The starting design is an antibody Fv set against a bacterial TfoX N-terminal domain-containing protein, possibly just one domain of it.

Target sequence: MTDSEAEYTRVGHHISGAEQSQMFGKPCFKTGGKAFVSYFQDAMVFKLTGDAHTRALALDGAQLFDPSGKGRAMKEWVQVPFAYKDLWPELASAARQYIGG

Starting design: VH: QVHLVQSGSELKKPGASVKVSCKASGYNFTSLTMKWVRQAPGQGLEWMGWIIIVTGKPAYAQGFTGRFVFSLDTSVDTAFLEISSLKTEDTGIYYCATLIAVPVPSDPGGSSFEAVWGRGTLVTVSS VL: QSVLTQPPSASGTPGQSVNISCSGSSSLMRRDTLYWYQQLPGTAPKLLIYRYDKRPSGVPDRFSGSKSDTSASLAISGLRSEDEADYYCATFDTSGSRHLFGGGTKLTVL

Co-folded model of the target and the binder:
């Protein structure tokens, strides 16, 4: 397990009610059956809307999540590199709040 | 909208210190990630690193992990770059910069980007 | 080692088109985080293109970007004398957790 994957796991487990799971063969955390975070290529991925989405995309190196790499990005999911790991807890909380609302 | 106002030019001798300020206005300061960029005379742009304002956590590029310190005063929405033990090789223009995203109404999951740069602070280190 | 490589210079005549290339490894260029900056003489850089081919508000559509697996290109059509500037590509290298600038391309308008 890489440092980034370990940090993703730690952040996900700190979200109240979060259950570690899978989404189309990708790791994720869910609550109430709804995925809100994932892990991909040394980055944590967050399902976001509103201001949280806007701020996450403004981070250099952040991008819309495109697991195929072929320009088919998932519009609500923002991939945030490990360099910004200190923001991961805040973003995970925003993602959790989004799916609960 | 967002403006970054940097302190004025500095003329220093080797061995001195300098503190460059970058005051932000027109945006929520704590939501920014402030980047610092150096440009030596006649040279290209060089990333020095950044500071995540909400956490206060700096990250420094390789080559900038010693004499260079990023700091903040959130009471006046200002980021700082301090360079200690100045060398003549530190001569250059120092920029603060940030990237902001603006929601695109026709694409709810997408955003348009704007980059905001300070005008730069010339630091001259000369004996 | 991860680098972005640009030609050191380019030239064109008013009204013509010019392309400025930026190359890197396939893993670096596969990411959707490539930017182009214009730096006019004596001024701070200005963002022209983000995410390979998107323009910020206020940037004319004669500036356009494109990408391939190992390169990106900035195209400037309808070249004007005020386009004479230095042009930099930039990205974030997630494998090294660092920002990268290309070396810059000095565009001369003849």
């Amino acid at each position: 397990m890489t440092d980034s994957e370990a940090e993703y796991t730690r952040v996900g487990h700190h979200i109240s009610g979060a259950e570690q799971s899978q989404m189309f063969g990708k790791p994720c955390f869910k609550t109430g059956g709804k995925a809100f975070v994932s892990y991909f290529q040394d980055a944590m991925v967050f399902k976001l809307t509103g201001d949280a989405h806007t701020r996450a995309l403004a981070l250099d190196g952040a991008q819309l999540f495109d697991p195929s790499g072929k320009g088919r990005a998932m519009k609500e999911w923002v991939q945030v590199p490990f360099a910004y790991k200190d923001l991961w807890p805040e973003l995970a909380s925003a993602a959790r709040q989004y799916i609960g609302g | 909208q967002v403006h970054l106002v940097q302190s004025g030019s500095e003329l220093k001798k080797p061995g001195a210190s300098v503190k460059v300020s970058c005051k932000a206005s027109g945006y929520n300061f704590t939501s920014l990630t402030m980047k610092w960029v150096r440009q030596a005379p006649g040279q290209g742009l060089e990333w020095m690193g950044w500071i995540i304002i909400v956490t206060g956590k700096p990250a420094y590029a390789q080559g900038f992990t010693g004499r260079f310190v990023f700091s903040l005063d959130t009471s006046v929405d200002t980021a700082f770059l301090e360079i200690s033990s100045l060398k003549t090789e530190d001569t250059g223009i120092y920029y603060c910069a940030t990237l902001i995203a603006v929601p695109v109404p026709s694409d709810p999951g997408g955003s348009s980007f704007e980059a905001v740069w300070g005008r730069g602070t010339l630091v001259t280190v000369s004996s | 080692q991860s680098v972005l490589t640009q030609p050191p210079s380019a030239s064109g005549t008013p009204g013509q088109s010019v392309n400025i290339s930026c190359s890197g490894s396939s893993s670096l260029m596969r990411r959707d985080t490539l930017y182009w900056y214009q730096q006019l003489p004596g001024t701070a850089p200005k963002l022209l293109i983000y995410r390979y081919d998107k323009r910020p508000s206020g940037v004319p559509d004669r500036f356009s970007g494109s990408k391939s697996d190992t390169s990106a290109s900035l195209a400037i059509s309808g070249l004007r004398s005020e386009d004479e500037a230095d042009y930099y590509c930039a990205t974030f290298d997630t494998s090294g957790s660092r920002h990268l600038f290309g070396g810059g391309t000095k565009l001369t308008v003849l």

The prefixes H: and L: mark the binder's heavy and light chains, each numbered sequentially, and unprefixed residues belong to the target. Every structure and every effect on binding here is a computational prediction, not a measurement.

CDR-H3 lies along a target helix, with H:Ala101 on Thr54, H:Phe113 on Leu57 and H:Leu99 on Ala58. In the loop that follows, Asp60 forms a salt bridge with H:Lys35. H:Trp50 and L:Phe92 meet at Ala83, while H:Ile52 rests on Leu87 and H:Lys57 pairs with Asp86. This design is the first lead.

## Candidate 1

Q: H:Gly109 grazes His53, and L:Arg51 hydrogen-bonds to the Ala62 backbone. Is H:p.Gly109Arg + L:p.Arg51Thr an improvement?

A: No, predicted binding is on par, and the lead stands. H:Arg109 only skims His53, Leu57 and Ala62 to Leu64, while L:Thr51 makes no lasting contact. Either both substitutions matter little or they offset each other.

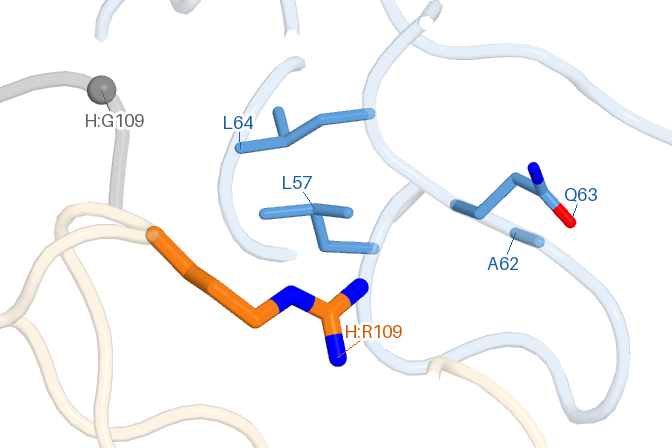
H:p.Gly109Arg near Leu57, Ala62, Gln63 and Leu64, with the old binder overlaid on the new pose, the old side chain gray, the new one orange and target residues blue. Throughout, dashed lines are the polar contacts of just the one model drawn; the discussion ignores those that don't recur across predictions.

## Candidate 2

Q: H:Asp107 has no stable contact, and L:Thr33 brushes Gly61. Should I prioritize H:p.Asp107Tyr + L:p.Thr33Ser?

A: There is no particular reason to, since computed binding hardly moves. H:Tyr107 finds no partner and L:Ser33 merely brushes Gly61 and Gln63. An aromatic ring probably offers little without a surface to cover.

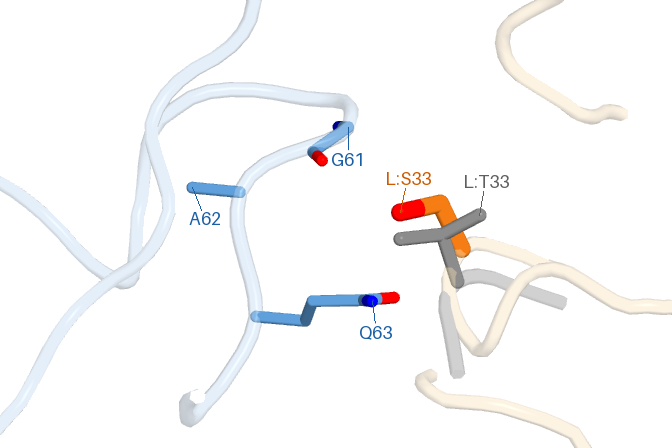
L:p.Thr33Ser beside Gly61, Ala62 and Gln63.

## Candidate 3

Q: L:His99, in CDR-L3, just reaches Asp60. Would L:p.His99Met strengthen the grip?

A: Yes, it strengthens modelled binding and becomes the current lead. L:Met99 packs against Asp60, perhaps because a flexible chain fits there better than a rigid ring. The gain comes despite L:Arg51 losing its Ala62 hydrogen bond and L:Thr94 leaving Pro81.

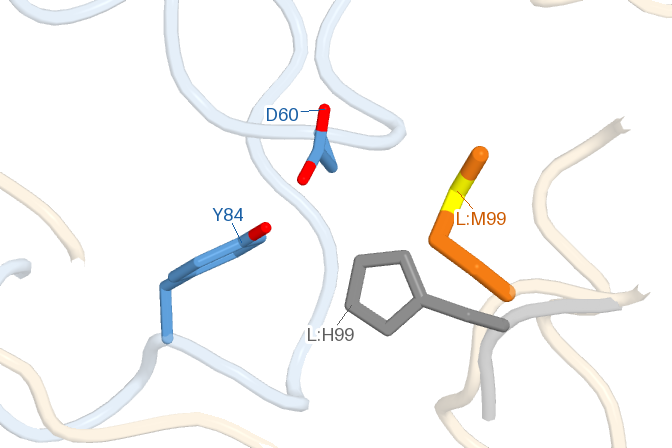
L:p.His99Met with Asp60 and Tyr84.

## Candidate 4

Q: H:Leu99 rests on Ala58, and L:Asp32 lies against Gln63, hydrogen-bonding to it through the binder's backbone. Does H:p.Leu99Asn + L:p.Asp32Asn improve on the current lead?

A: Yes, it is a predicted improvement, and both substitutions carry forward. H:Asn99 keeps the Ala58 packing and hydrogen-bonds to that residue's backbone and to Asp60. L:Asn32 loosens from Gln63 as L:Arg31 and L:Thr33 take it up, while H:Phe113 leaves Leu57 and H:Lys57 nears the like-charged Lys85. A neutral amide plausibly suits the polar groups at the helix's end, but neither substitution is tested alone.

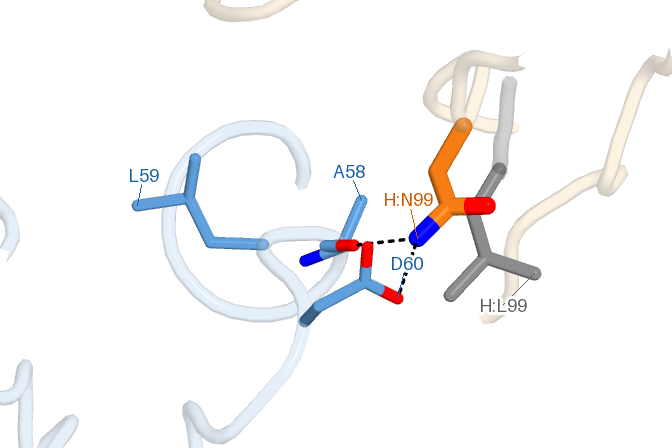
H:p.Leu99Asn beside Ala58, Leu59 and Asp60.

## Candidate 5

Q: H:Leu32 nestles against Arg55, Leu59 and Leu87, and H:Asn99 bonds to Ala58 and Asp60. Does H:p.Leu32Gln + H:p.Asn99Asp deserve priority?

A: No, predicted binding falls sharply, so the lead is kept. H:Gln32 only grazes Arg55 and Ala58, and H:Asp99 trades hydrogen bonds for a negative charge near Asp60. H:Thr30 also loses its backbone bond to Arg55. Charge repulsion is a likely cause, though lost hydrophobic packing may contribute.

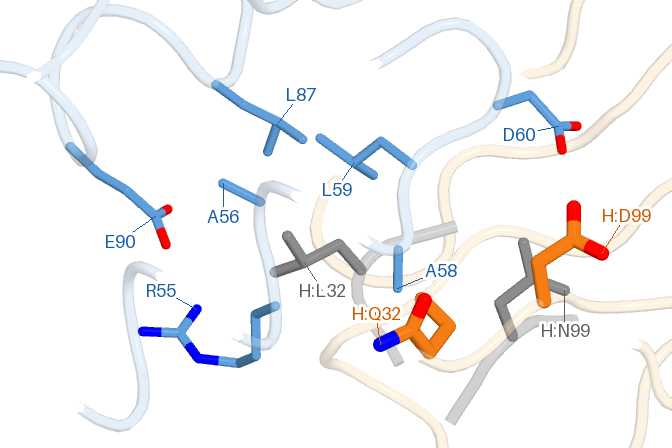
H:p.Leu32Gln + H:p.Asn99Asp among Arg55, Ala56, Ala58, Leu59, Asp60, Leu87 and Glu90.

## Candidate 6

Q: H:Leu32 sits on Arg55, Leu59 and Leu87, while L:Phe92 covers Asp60, Gly61, Pro81 and Ala83. Would H:p.Leu32Arg + L:p.Phe92Thr tighten the hold?

A: No, modelled binding stays roughly where it was, and the lead remains. The binder adopts a different pose, with H:Arg32 packed and hydrogen-bonded to Gln63 and L:Thr92 on Tyr84. New contacts may compensate for the old, so this says little about what the original pose tolerates.

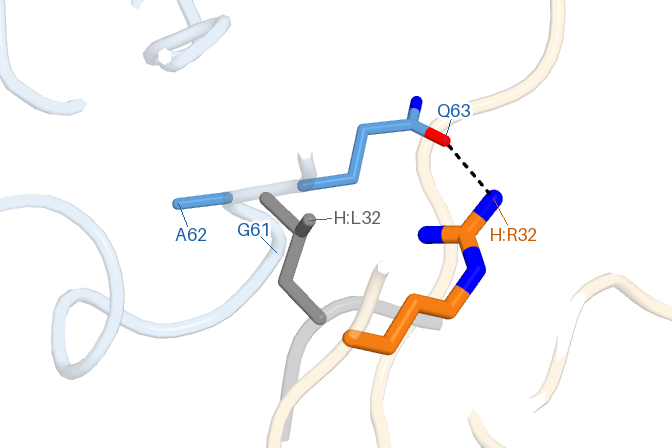
H:p.Leu32Arg near Gly61, Ala62 and Gln63, with the old binder overlaid on the new pose.

## Candidate 7

Q: The H:Thr30 backbone hydrogen-bonds to Arg55, and L:Ser97 leans on Ala83. Is H:p.Thr30Asp + L:p.Ser97Asp a step forward?

A: No, it is predicted to be level with the lead, which stays. H:Asp30 forms a salt bridge with Arg55, and L:Asp97 bonds to the Ala83 backbone. However, H:Asp30 also approaches Asp51, and L:Thr94 leaves Asp42. These costs may cancel the gains.

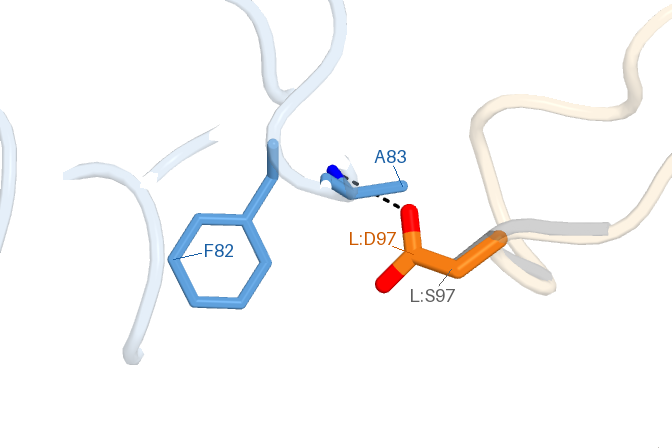
L:p.Ser97Asp next to Phe82 and Ala83.

## Candidate 8

Q: H:Thr55 has no settled contact, and H:Gly109 skims His53, Leu64 and Lys75. Should I put H:p.Thr55Ile + H:p.Gly109Phe high on the list to make?

A: Yes, computed binding rises, and this becomes the current lead. H:Ile55 packs against Disp86's side of the site, touching Asp86 itself. H:Phe109 settles among Thr49, His53, Lys75, Glu76 and Tyr98, and H:Pro108 gains a backbone-to-backbone hydrogen bond with Gly50. The ring seems to fill space that glycine leaves empty and that arginine did not occupy firmly, although the isoleucine may share the credit.

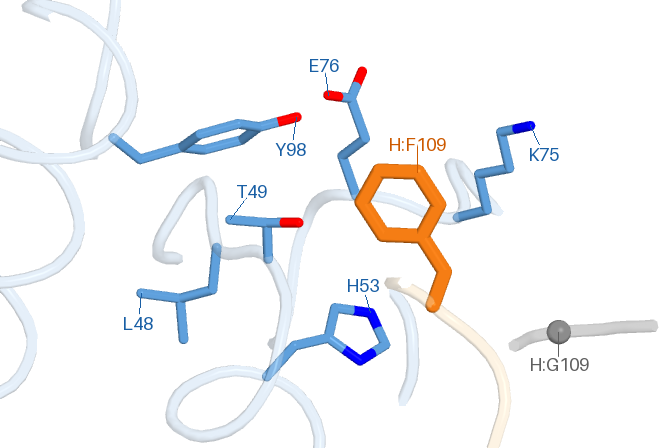
H:p.Gly109Phe among Leu48, Thr49, His53, Lys75, Glu76 and Tyr98, with the old binder overlaid on the new pose.

## Candidate 9

Q: L:Arg51 now lies against Leu57. Would L:p.Arg51Lys strengthen the grip?

A: No, it weakens the predicted grip and is dropped. L:Lys51 holds no steady contact, and the H:Pro108 bond to Gly50 disappears, along with L:Thr33 on Gly61 and L:Thr94 on Asp42. Keeping the charge is not enough. Since threonine here accompanied no decline in an earlier lead, the wider disturbance may matter more than losing arginine itself.

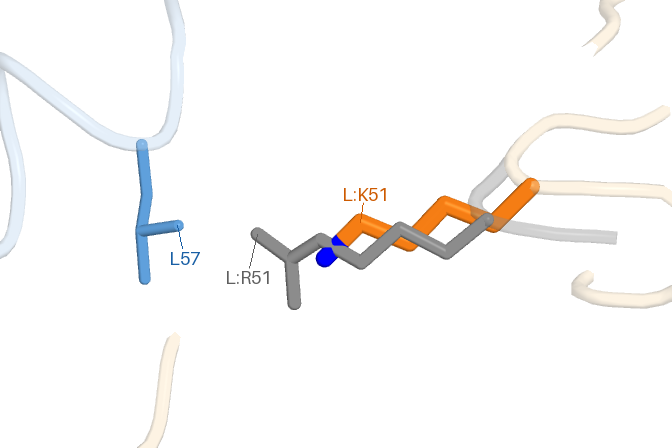
L:p.Arg51Lys near Leu57.

## Candidate 10

Q: H:Val102 brushes Thr54, and H:Glu114 has no consistent partner. Is H:p.Val102Thr + H:p.Glu114His better than the current lead?

A: No, the two are on par in predicted binding, so the lead holds. H:Thr102 still brushes Thr54 and H:His114 remains unengaged. Both positions appear too peripheral for these changes to register.

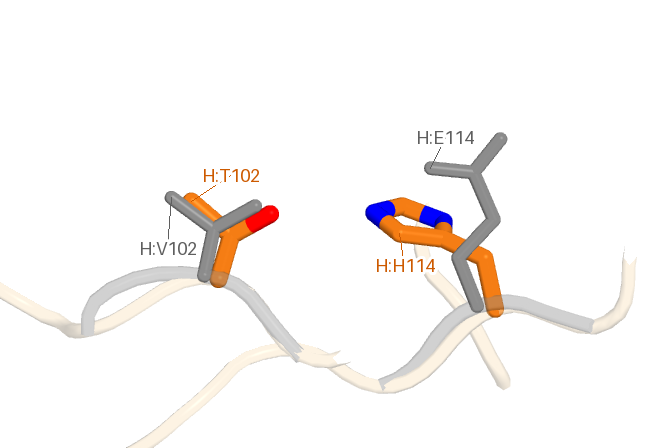
H:p.Val102Thr + H:p.Glu114His, with no target residue close enough to draw.

## Candidate 11

Q: H:Gly110 lightly touches Thr54, and H:Ser112 makes no lasting contact. Is H:p.Gly110Ser + H:p.Ser112Thr worth prioritizing?

A: Not particularly, as modelled binding is essentially unchanged. The new residues behave like the old, although H:Ala101 loses its packing on Thr54. That small contact is apparently dispensable.

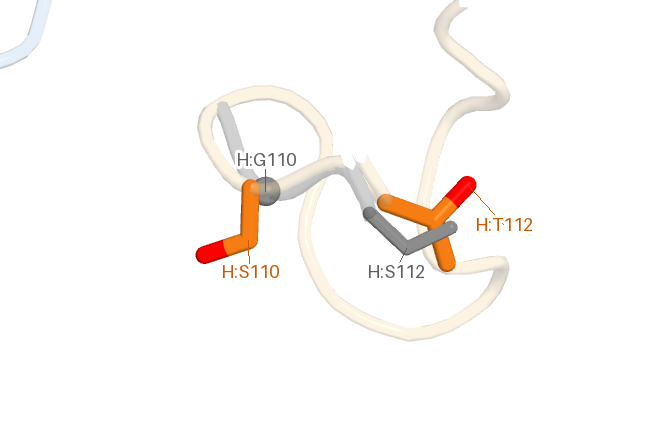
H:p.Gly110Ser + H:p.Ser112Thr, with no target residue near enough to show.

## Candidate 12

Q: H:Ala101 rests on Thr54, and L:Arg51 on Leu57. Would H:p.Ala101Gly + L:p.Arg51Gln firm up the hold?

A: No, predicted binding stays about the same, and neither is kept. H:Gly101 only grazes Thr54 and Ala58, and L:Gln51 only grazes Leu57. Arginine therefore looks replaceable, and reduced Leu57 packing alone does not explain the lysine result.

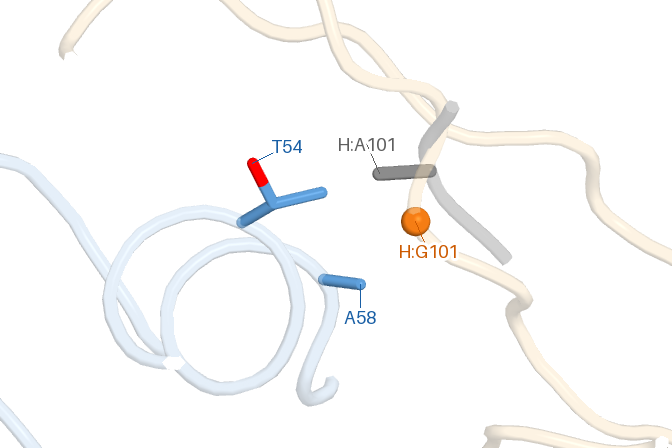
H:p.Ala101Gly beside Thr54 and Ala58.

## Candidate 13

Q: H:Asn99 bonds to Ala58 and Asp60. L:Arg31 forms a salt bridge with Asp42, packs against Gln41 and bonds to its backbone, and uses its own backbone to bond to Gln63. Is H:p.Asn99Leu + L:p.Arg31Gly an improvement?

A: No, it is a predicted step backward and is set aside. H:Leu99 just skims Ala58 and Asp60, and L:Gly31 just skims Gln63. H:Thr30 and H:Leu32 also let go of Arg55, and the latter of Leu59. New packing by H:Ile55 on Leu87 and H:Phe113 on Leu57 seems insufficient to replace the polar contacts, though the blame cannot be divided between the substitutions.

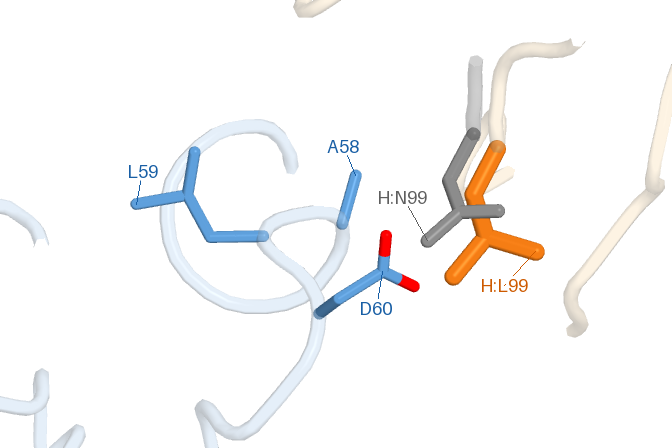
H:p.Asn99Leu with Ala58, Leu59 and Asp60.

## Candidate 14

Q: L:Arg31 engages Gln41, Asp42 and Gln63, while L:Asn32 brushes Gln63. Should I prioritize L:p.Arg31Leu + L:p.Asn32Ser?

A: No, computed binding drops steeply, and the lead stays. L:Leu31 has no stable contact, and L:Ser32 lies against Ala83. Leucine cannot supply arginine's charge or side-chain hydrogen bonds. Both candidates that remove L:Arg31 decline, which suggests it matters, although each carries another substitution.

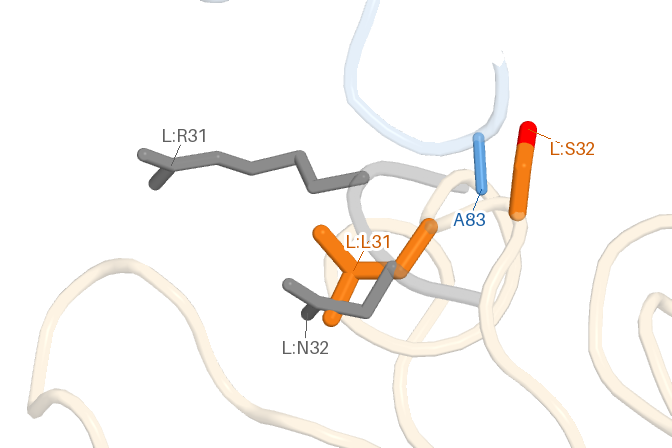
L:p.Arg31Leu + L:p.Asn32Ser near Ala83, with the old binder overlaid on the new pose.

## Candidate 15

Q: H:Ser106, in CDR-H3, makes no steady contact. Would H:p.Ser106Gly strengthen the grip?

A: No, expected binding remains roughly level, and the lead is retained. H:Gly106 is equally detached, so this side chain probably contributes little.

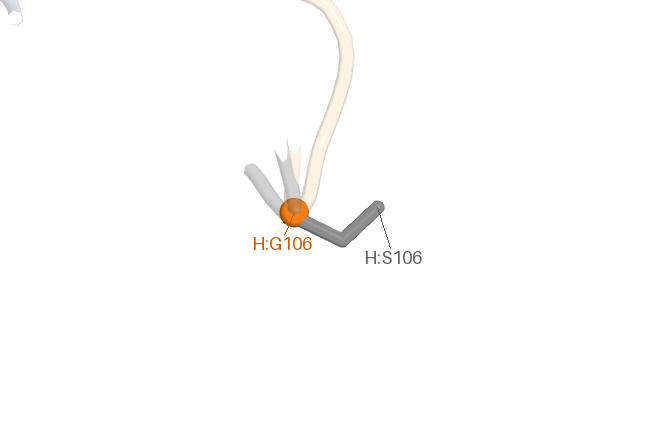
H:p.Ser106Gly, with no target residue close enough to draw.

## The resulting design

The best design is candidate 8, carrying H:p.Thr55Ile + H:p.Leu99Asn + H:p.Gly109Phe + L:p.Asp32Asn + L:p.His99Met. It is predicted to bind far better than the start, with a confidently modelled interface.

Final sequence: VH: QVHLVQSGSELKKPGASVKVSCKASGYNFTSLTMKWVRQAPGQGLEWMGWIIIVIGKPAYAQGFTGRFVFSLDTSVDTAFLEISSLKTEDTGIYYCATNIAVPVPSDPFGSSFEAVWGRGTLVTVSS VL: QSVLTQPPSASGTPGQSVNISCSGSSSLMRRNTLYWYQQLPGTAPKLLIYRYDKRPSGVPDRFSGSKSDTSASLAISGLRSEDEADYYCATFDTSGSRMLFGGGTKLTVL

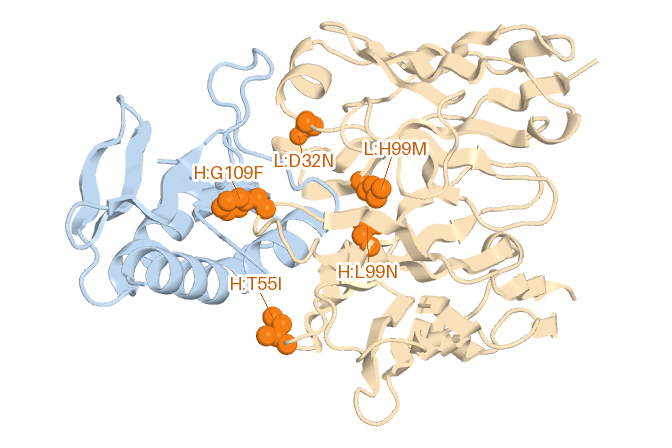
The whole final complex, target pale blue and binder pale orange, with side chains that differ from the start as orange spheres.

## What the target wants

Around Asp60, the predictions favor a positive charge at H:Lys35, a neutral hydrogen-bonding amide at H:Asn99 and flexible packing from L:Met99. On the flanks, they favor an aromatic ring at H:Phe109, between His53 and Tyr98, and a long cationic side chain at L:Arg31, reaching Gln41 and Asp42. Of these, only the methionine is tested alone.

The modelled pose also rests on nonpolar packing: H:Leu32 and H:Ile52 at Leu87, H:Trp50 and L:Phe92 at Ala83, and H:Ile55 at Asp86, where H:Lys57 adds a salt bridge.

The predictions argue against an acid facing Asp60, against glycine or leucine in place of L:Arg31, and against lysine in place of L:Arg51. They show no benefit from the substitutions tried at CDR-H3 positions that stay clear of the target.